Researcher: The target is a cytochrome c domain-containing protein from Pseudomonadota: MVKFSCMLVLSLSMSNAFAMDDAAILEQGRKLFQTDADPACAICHTLADAGTKGKIGPVLDVLKPSEERVLNALKNGKGGMPPFVDHLTADQMKILAKYVSTVTGGNNP

The starting antibody Fv, numbered sequentially along each chain, is: VH: QVQLVQSGAEVKKPGASVKVSCKGSGYTFTDYYIHWVRQAPGQRLEWIGEILPLLDTTKYNQKFKGRVTLTVDISASTAYMELSSLRSEDTAVYYCARLDTSDDKSALDIWGQGTLVTVSS VL: DVVMTQSPLSLPVTPGEPASISCRSSQSLLRRYGFIFLNWYLQKPGQSPQLLIYGVSNRASGVPDRFSGSGSGTDFTLKISRVEAEDVGVYYCMQISPDTDTFGQGTKVEIK

The two are predicted to dock like this:
Amino acid sequence: MVKFSCMLVLSLSMSNAFAMDDAAILEQGRKLFQTDADPACAICHTLADAGTKGKIGPVLDVLKPSEERVLNALKNGKGGMPPFVDHLTADQMKILAKYVSTVTGGNNP
Amino acid sequence: QVQLVQSGAEVKKPGASVKVSCKGSGYTFTDYYIHWVRQAPGQRLEWIGEILPLLDTTKYNQKFKGRVTLTVDISASTAYMELSSLRSEDTAVYYCARLDTSDDKSALDIWGQGTLVTVSS
Amino acid sequence: DVVMTQSPLSLPVTPGEPASISCRSSQSLLRRYGFIFLNWYLQKPGQSPQLLIYGVSNRASGVPDRFSGSGSGTDFTLKISRVEAEDVGVYYCMQISPDTDTFGQGTKVEIK
């Protein structure tokens, strides 16, 4: 009769860092911008980092919108751009806002 | 003031190429798409393509793909449209126009004066 | 491609009277793209086109308020409440979209 002695191995401490690093935010934001939003941001906007050529809305590399400006446009719409509150989660909108403002330099006028 | 000034009229034989220029002034040339539109005699306006000077990005109407090339010279604030393998049906007035996407617009707000290209044997 | 169809193609008018020009898209612009960008241009005799209306209903700078645009889905209208002699020319609707920009055939407005 073999007895297994179960040694308690301390479970891996879970990091409490729920914030993504900048690279993860940029990667997720780029994917949301290119394809995963509905309608996709790429259809309407030119953004060099995403390699997109949409001419319907502002050229984002020219506009250089702040994070707050992007988030407000996503929540409330702006002109011909519809609001995205029924198409994106709050976290997805925050990721997009951080992504666009970062890659265009909009937070650093 | 904001304006687009195009090169003068051209007469070409079938099979030749033409290059039309469009010089922008009074605004930041790199920041706006330049569209090209043509109008054959008595016909509707027809979109040819677009270029953004800032990023050198282009898109073409499939009807003209392979025959049209859009380029820019940023230092001269000038856009160019080259149309090759000309045919008689390419006889038209060719316009450049600036796309304004700011402030809820997506519209061609400033147009060049037009360039007549005549293709005749 | 989305085909834009204007009606009428020729519109003789008496000065001081209203005029109306219809533009219809072959597919709903809102359903196809999720948005609507439909513009109106006037090409006066011997001139380049000039922007009148953008985004269905917004007048461009300097355009008199006798011009108004309306519509949705597939059906769009340009109205001139009181036609003036300077309003003669060819009116074009244009859709701008991710695919291809497309103009209507034009409506020639002239004084009868």

Modeller: Every structure and every effect on binding discussed here is computed, not measured.

Researcher: What does Tyr33Trp in the light chain (LC) do?

Modeller: Computed binding goes up, and this design becomes the parent for the next step. Neither ring at this CDR-L1 position keeps a steady contact with the target, so the effect may be indirect. In the heavy chain (HC), Leu54 now meets target Asp61, and Asp104 hydrogen-bonds to the backbone of target Gly80. Meanwhile HC Thr101, LC Phe35 and LC Ile96 lose contact with target Gly57, Ile43 and Ile56, respectively.

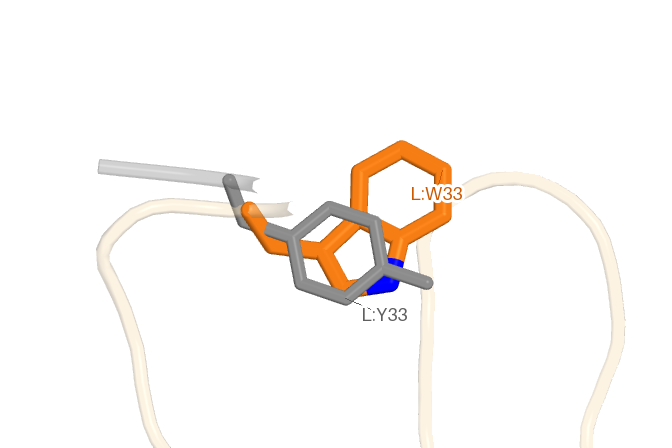
LC Tyr33Trp, with the old side chain gray and the new one orange; target residues, blue in other close-ups, are too distant to be drawn. The close-ups each come from a single predicted structure, whose polar contacts are dashed; only those that persist from model to model count as bonds in the text.

Researcher: And HC Leu52Trp, in CDR-H2?

Modeller: It is predicted to weaken binding, so leucine stays. Leucine rests against target Val59, while tryptophan also reaches Thr46 and Asp61. However, HC Tyr33 loses its packing against target Lys55, and HC Leu54 leaves target Asp61. The bulky ring may gain its contacts at its neighbours' expense.

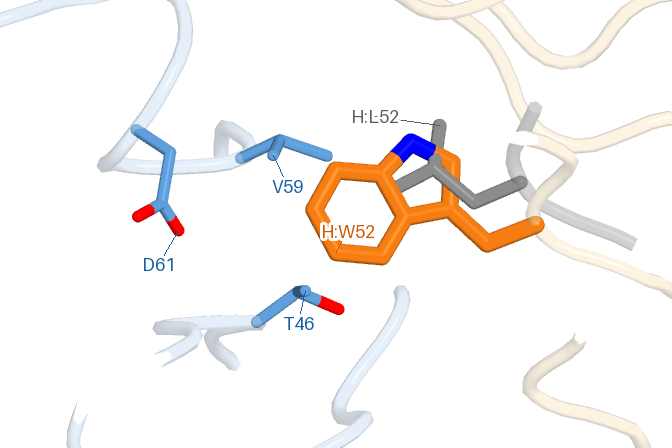
HC Leu52Trp beside target Thr46, Val59 and Asp61.

Researcher: What happens with HC Ser106Trp, in CDR-H3?

Modeller: Computed binding goes down sharply, and the parent is retained. Serine hydrogen-bonds to the backbone of target Lys55. With tryptophan, the antibody cannot be placed reliably, so its new contacts are unknown. A site so near the target's backbone probably lacks room for a large ring.

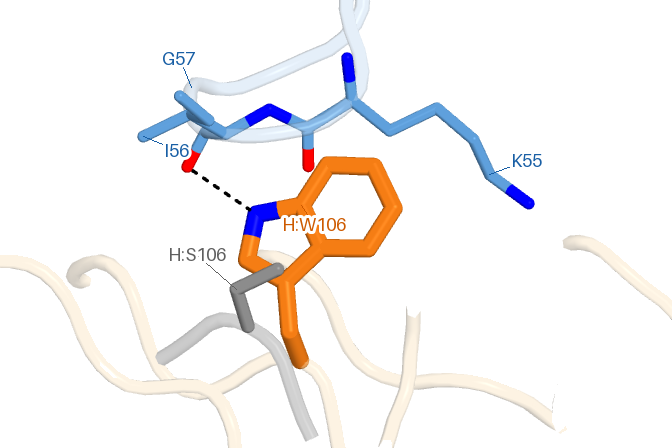
HC Ser106Trp with target Lys55, Ile56 and Gly57.

Researcher: How about HC Leu99Val, in the same loop?

Modeller: That substitution is predicted to destabilize the complex greatly, and it is dropped. Leucine lies against target Lys55, whereas the valine variant yields no trustworthy arrangement. Lysine has a long hydrocarbon stem that suits nonpolar neighbours. Valine, shorter and branched nearer the backbone, may fail to reach it or may reshape the loop.

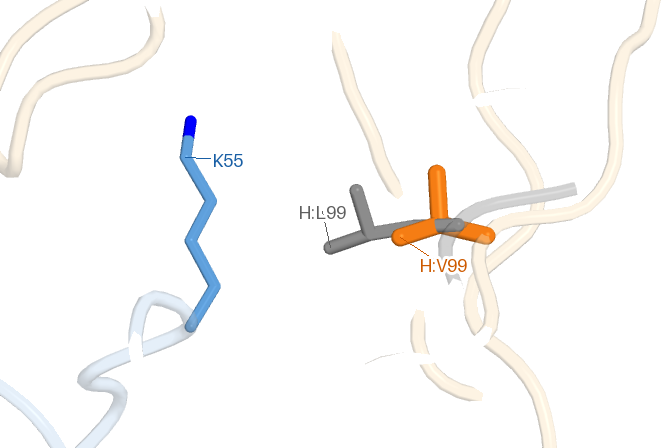
HC Leu99Val next to target Lys55.

Researcher: What does LC Asp101Ser do in CDR-L3?

Modeller: It is predicted to diminish binding, so aspartate remains. The salt bridge to target Lys55 gives way to a glancing contact from serine. The backbone of LC Pro98 gains a hydrogen bond to that lysine, and the like charge of HC Lys59 is no longer close to it, but these changes apparently do not compensate.

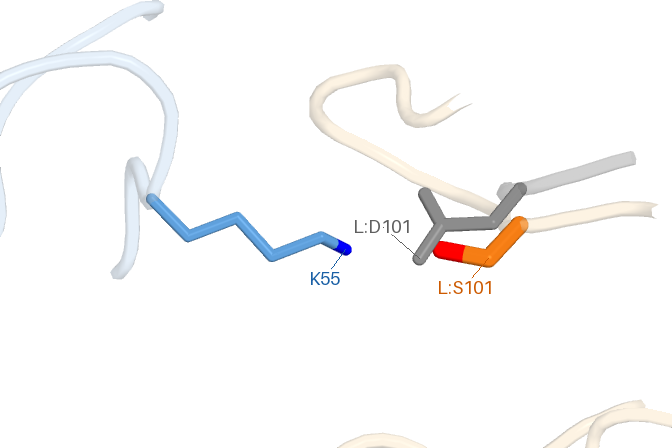
LC Asp101Ser beside target Lys55.

Researcher: And HC Thr57Asp, in CDR-H2?

Modeller: Computed binding goes down, leaving the parent unchanged. Threonine only grazes target Lys53, while aspartate packs against it, and HC Lys59 again ceases to lie near target Lys55. These contacts do not explain the decline. One possibility is the cost of stripping water from a carboxylate.

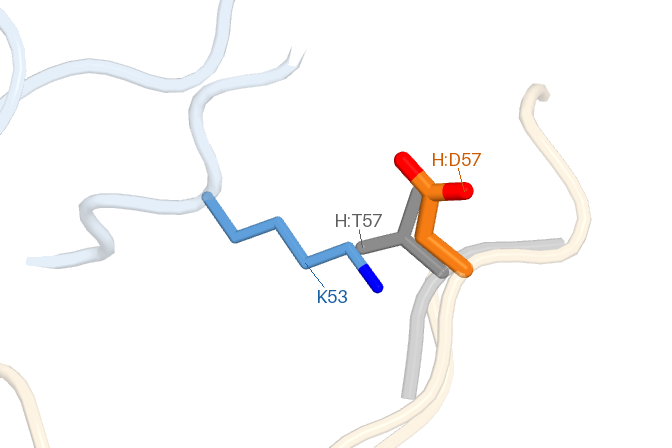
HC Thr57Asp with target Lys53.

Researcher: What follows from HC Tyr33Gly, in CDR-H1?

Modeller: It is predicted to weaken binding severely and is not kept. Tyrosine hydrogen-bonds to target Thr46 and lies against target Lys55 and Val59. With glycine, no dependable bound structure emerges. Removing the whole side chain probably leaves a gap and loosens the loop.

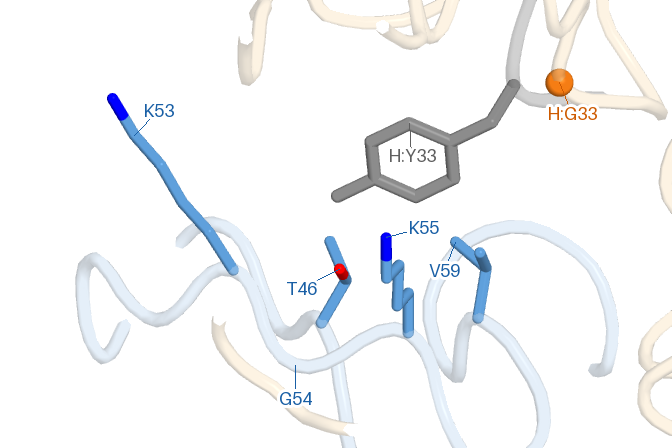
HC Tyr33Gly among target Thr46, Lys53, Gly54, Lys55 and Val59.

Researcher: What about LC Ile36Lys, in CDR-L1?

Modeller: This step is predicted to boost binding, so the parent now carries both LC Tyr33Trp and LC Ile36Lys. A nonpolar side chain becomes positively charged, but neither residue touches the target consistently, and the contacts offer no explanation for the gain.

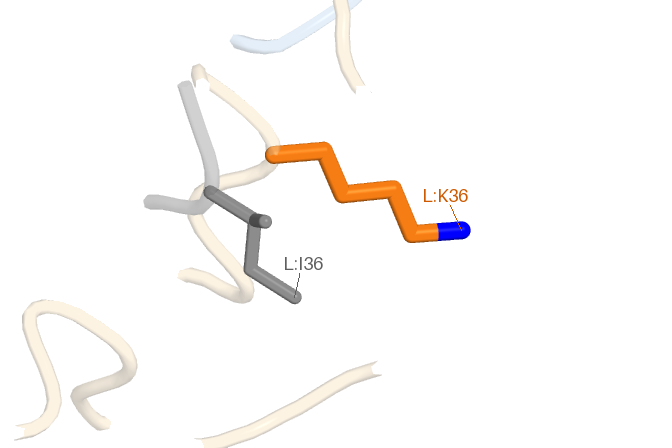
LC Ile36Lys, with no target residue near enough to draw.

Researcher: And its neighbour, LC Phe37Trp?

Modeller: Computed binding stays about the same, and the parent keeps phenylalanine. Either ring rests on target Ile56, although with tryptophan HC Asp104 loses its packing against target Gly79. The extra aromatic surface seems to bring no net benefit.

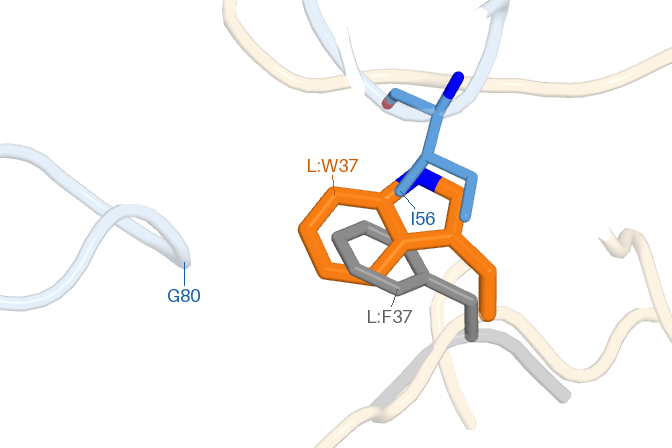
LC Phe37Trp beside target Ile56 and Gly80.

Researcher: What if the substitution is LC Phe37Asn?

Modeller: Predicted binding is again essentially unchanged, so phenylalanine stays. The small, polar asparagine loses contact with target Ile56, but LC Trp33 gains a hydrogen bond to target Asp38 and packs against target Ile43. Those gains may offset the loss, or the ring may contribute little to begin with.

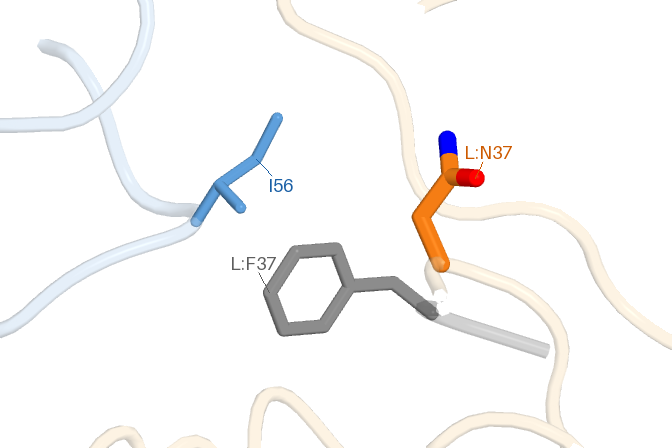
LC Phe37Asn with target Ile56.

Researcher: How does HC Thr57Asp fare on the current parent?

Modeller: Once more it is predicted to diminish binding, and it is set aside. Here threonine already packs against target Lys53. Aspartate keeps that contact and adds a salt bridge, while LC Leu30 meets target Ile43. The decline is not evident from these gains, though a salt bridge need not repay the cost of taking its charges out of water.

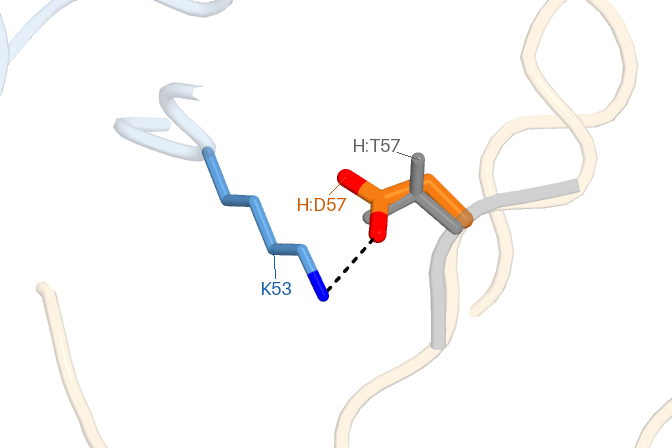
HC Thr57Asp next to target Lys53.

Researcher: And HC Leu52Asp?

Modeller: Computed binding goes down steeply, so leucine is retained. Leucine offers target Val59 a nonpolar partner, whereas the aspartate variant has no reliable placement. A charge probably suits that patch poorly. Together with the tryptophan result, this suggests a preference for a moderately sized hydrophobic residue.

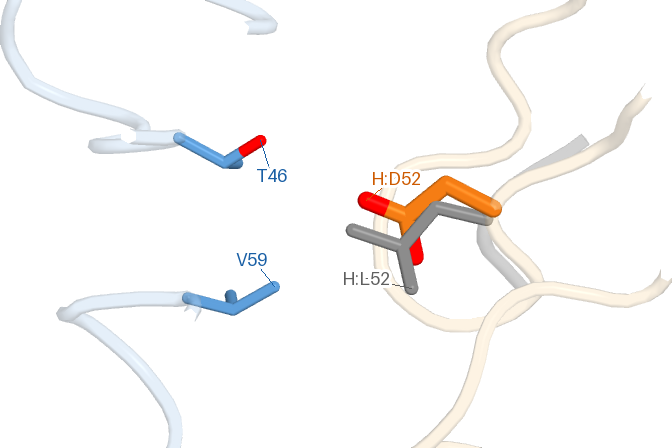
HC Leu52Asp beside target Thr46 and Val59.

Researcher: What does LC Asp101Tyr do?

Modeller: It leaves computed binding roughly level, and the parent keeps aspartate. Tyrosine replaces the salt bridge with packing against target Lys55. Elsewhere, LC Ile96 loses contact with that lysine, and HC Thr57 gains a hydrogen bond to target Lys53. The negative charge thus appears replaceable if the new side chain still engages the lysine, which serine scarcely does.

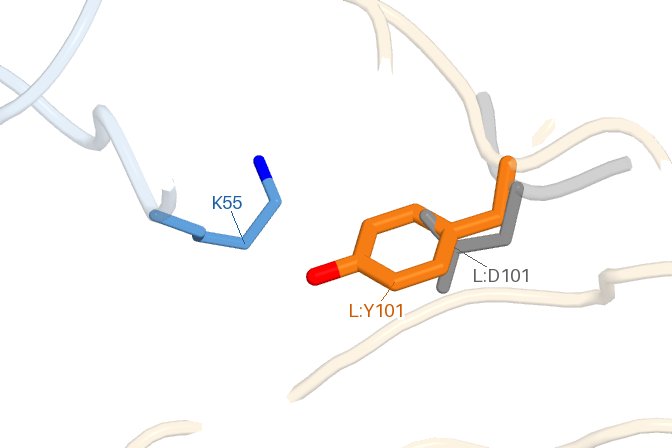
LC Asp101Tyr with target Lys55.

Researcher: And HC Tyr33Phe?

Modeller: It is predicted to strengthen binding and is carried forward. Phenylalanine gives up the hydrogen bond to target Thr46 but still packs against target Lys55 and Val59, and HC Thr101 now meets that lysine too. Set beside the glycine result, this suggests that the ring matters and the hydroxyl is dispensable.

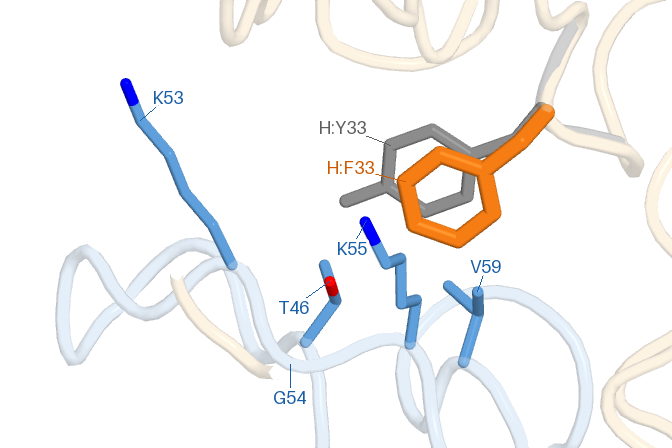
HC Tyr33Phe among target Thr46, Lys53, Gly54, Lys55 and Val59.

Researcher: Which design is best overall?

Modeller: The one combining LC Tyr33Trp, LC Ile36Lys and HC Tyr33Phe: VH: QVQLVQSGAEVKKPGASVKVSCKGSGYTFTDYFIHWVRQAPGQRLEWIGEILPLLDTTKYNQKFKGRVTLTVDISASTAYMELSSLRSEDTAVYYCARLDTSDDKSALDIWGQGTLVTVSS VL: DVVMTQSPLSLPVTPGEPASISCRSSQSLLRRWGFKFLNWYLQKPGQSPQLLIYGVSNRASGVPDRFSGSGSGTDFTLKISRVEAEDVGVYYCMQISPDTDTFGQGTKVEIK

Its computed binding is far stronger than the starting design's, and its interface is predicted with confidence. In this complex, LC Trp33 lies against target Pro39 and Pro82, and LC Arg32 forms a salt bridge with target Asp38.

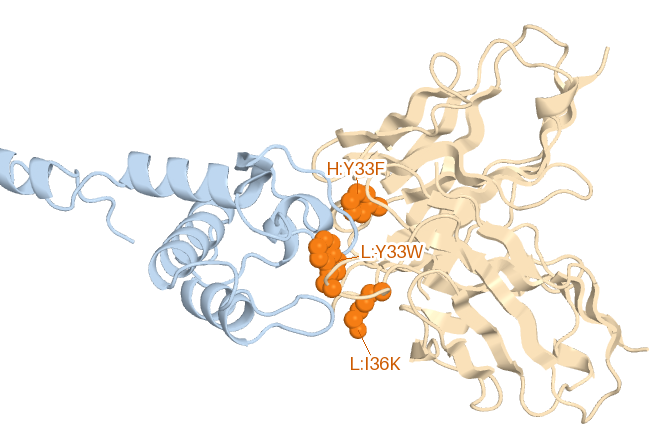
The whole final complex, with the target pale blue, the binder pale orange and the side chains that differ from the start as orange spheres.

Researcher: What does this target want from a binder?

Modeller: The predictions favor surrounding target Lys55. HC Phe33 and HC Leu99 supply nonpolar packing, HC Glu50 and LC Asp101 pair with its charge, and the small HC Ser106 hydrogen-bonds to its backbone. Tyrosine is tolerated at LC 101. Nearby, the predictions favor leucine at HC 52 against target Val59, and neutral threonine at HC 57 beside target Lys53. In CDR-L1 they prefer LC Trp33 and LC Lys36, while LC 37 accepts quite different side chains.

They argue against removing the ring at HC 33, shortening HC Leu99, adding bulk at HC 52 or HC 106, and placing serine at LC 101. They also disfavor aspartate at HC 52 and HC 57, even where it can form a salt bridge.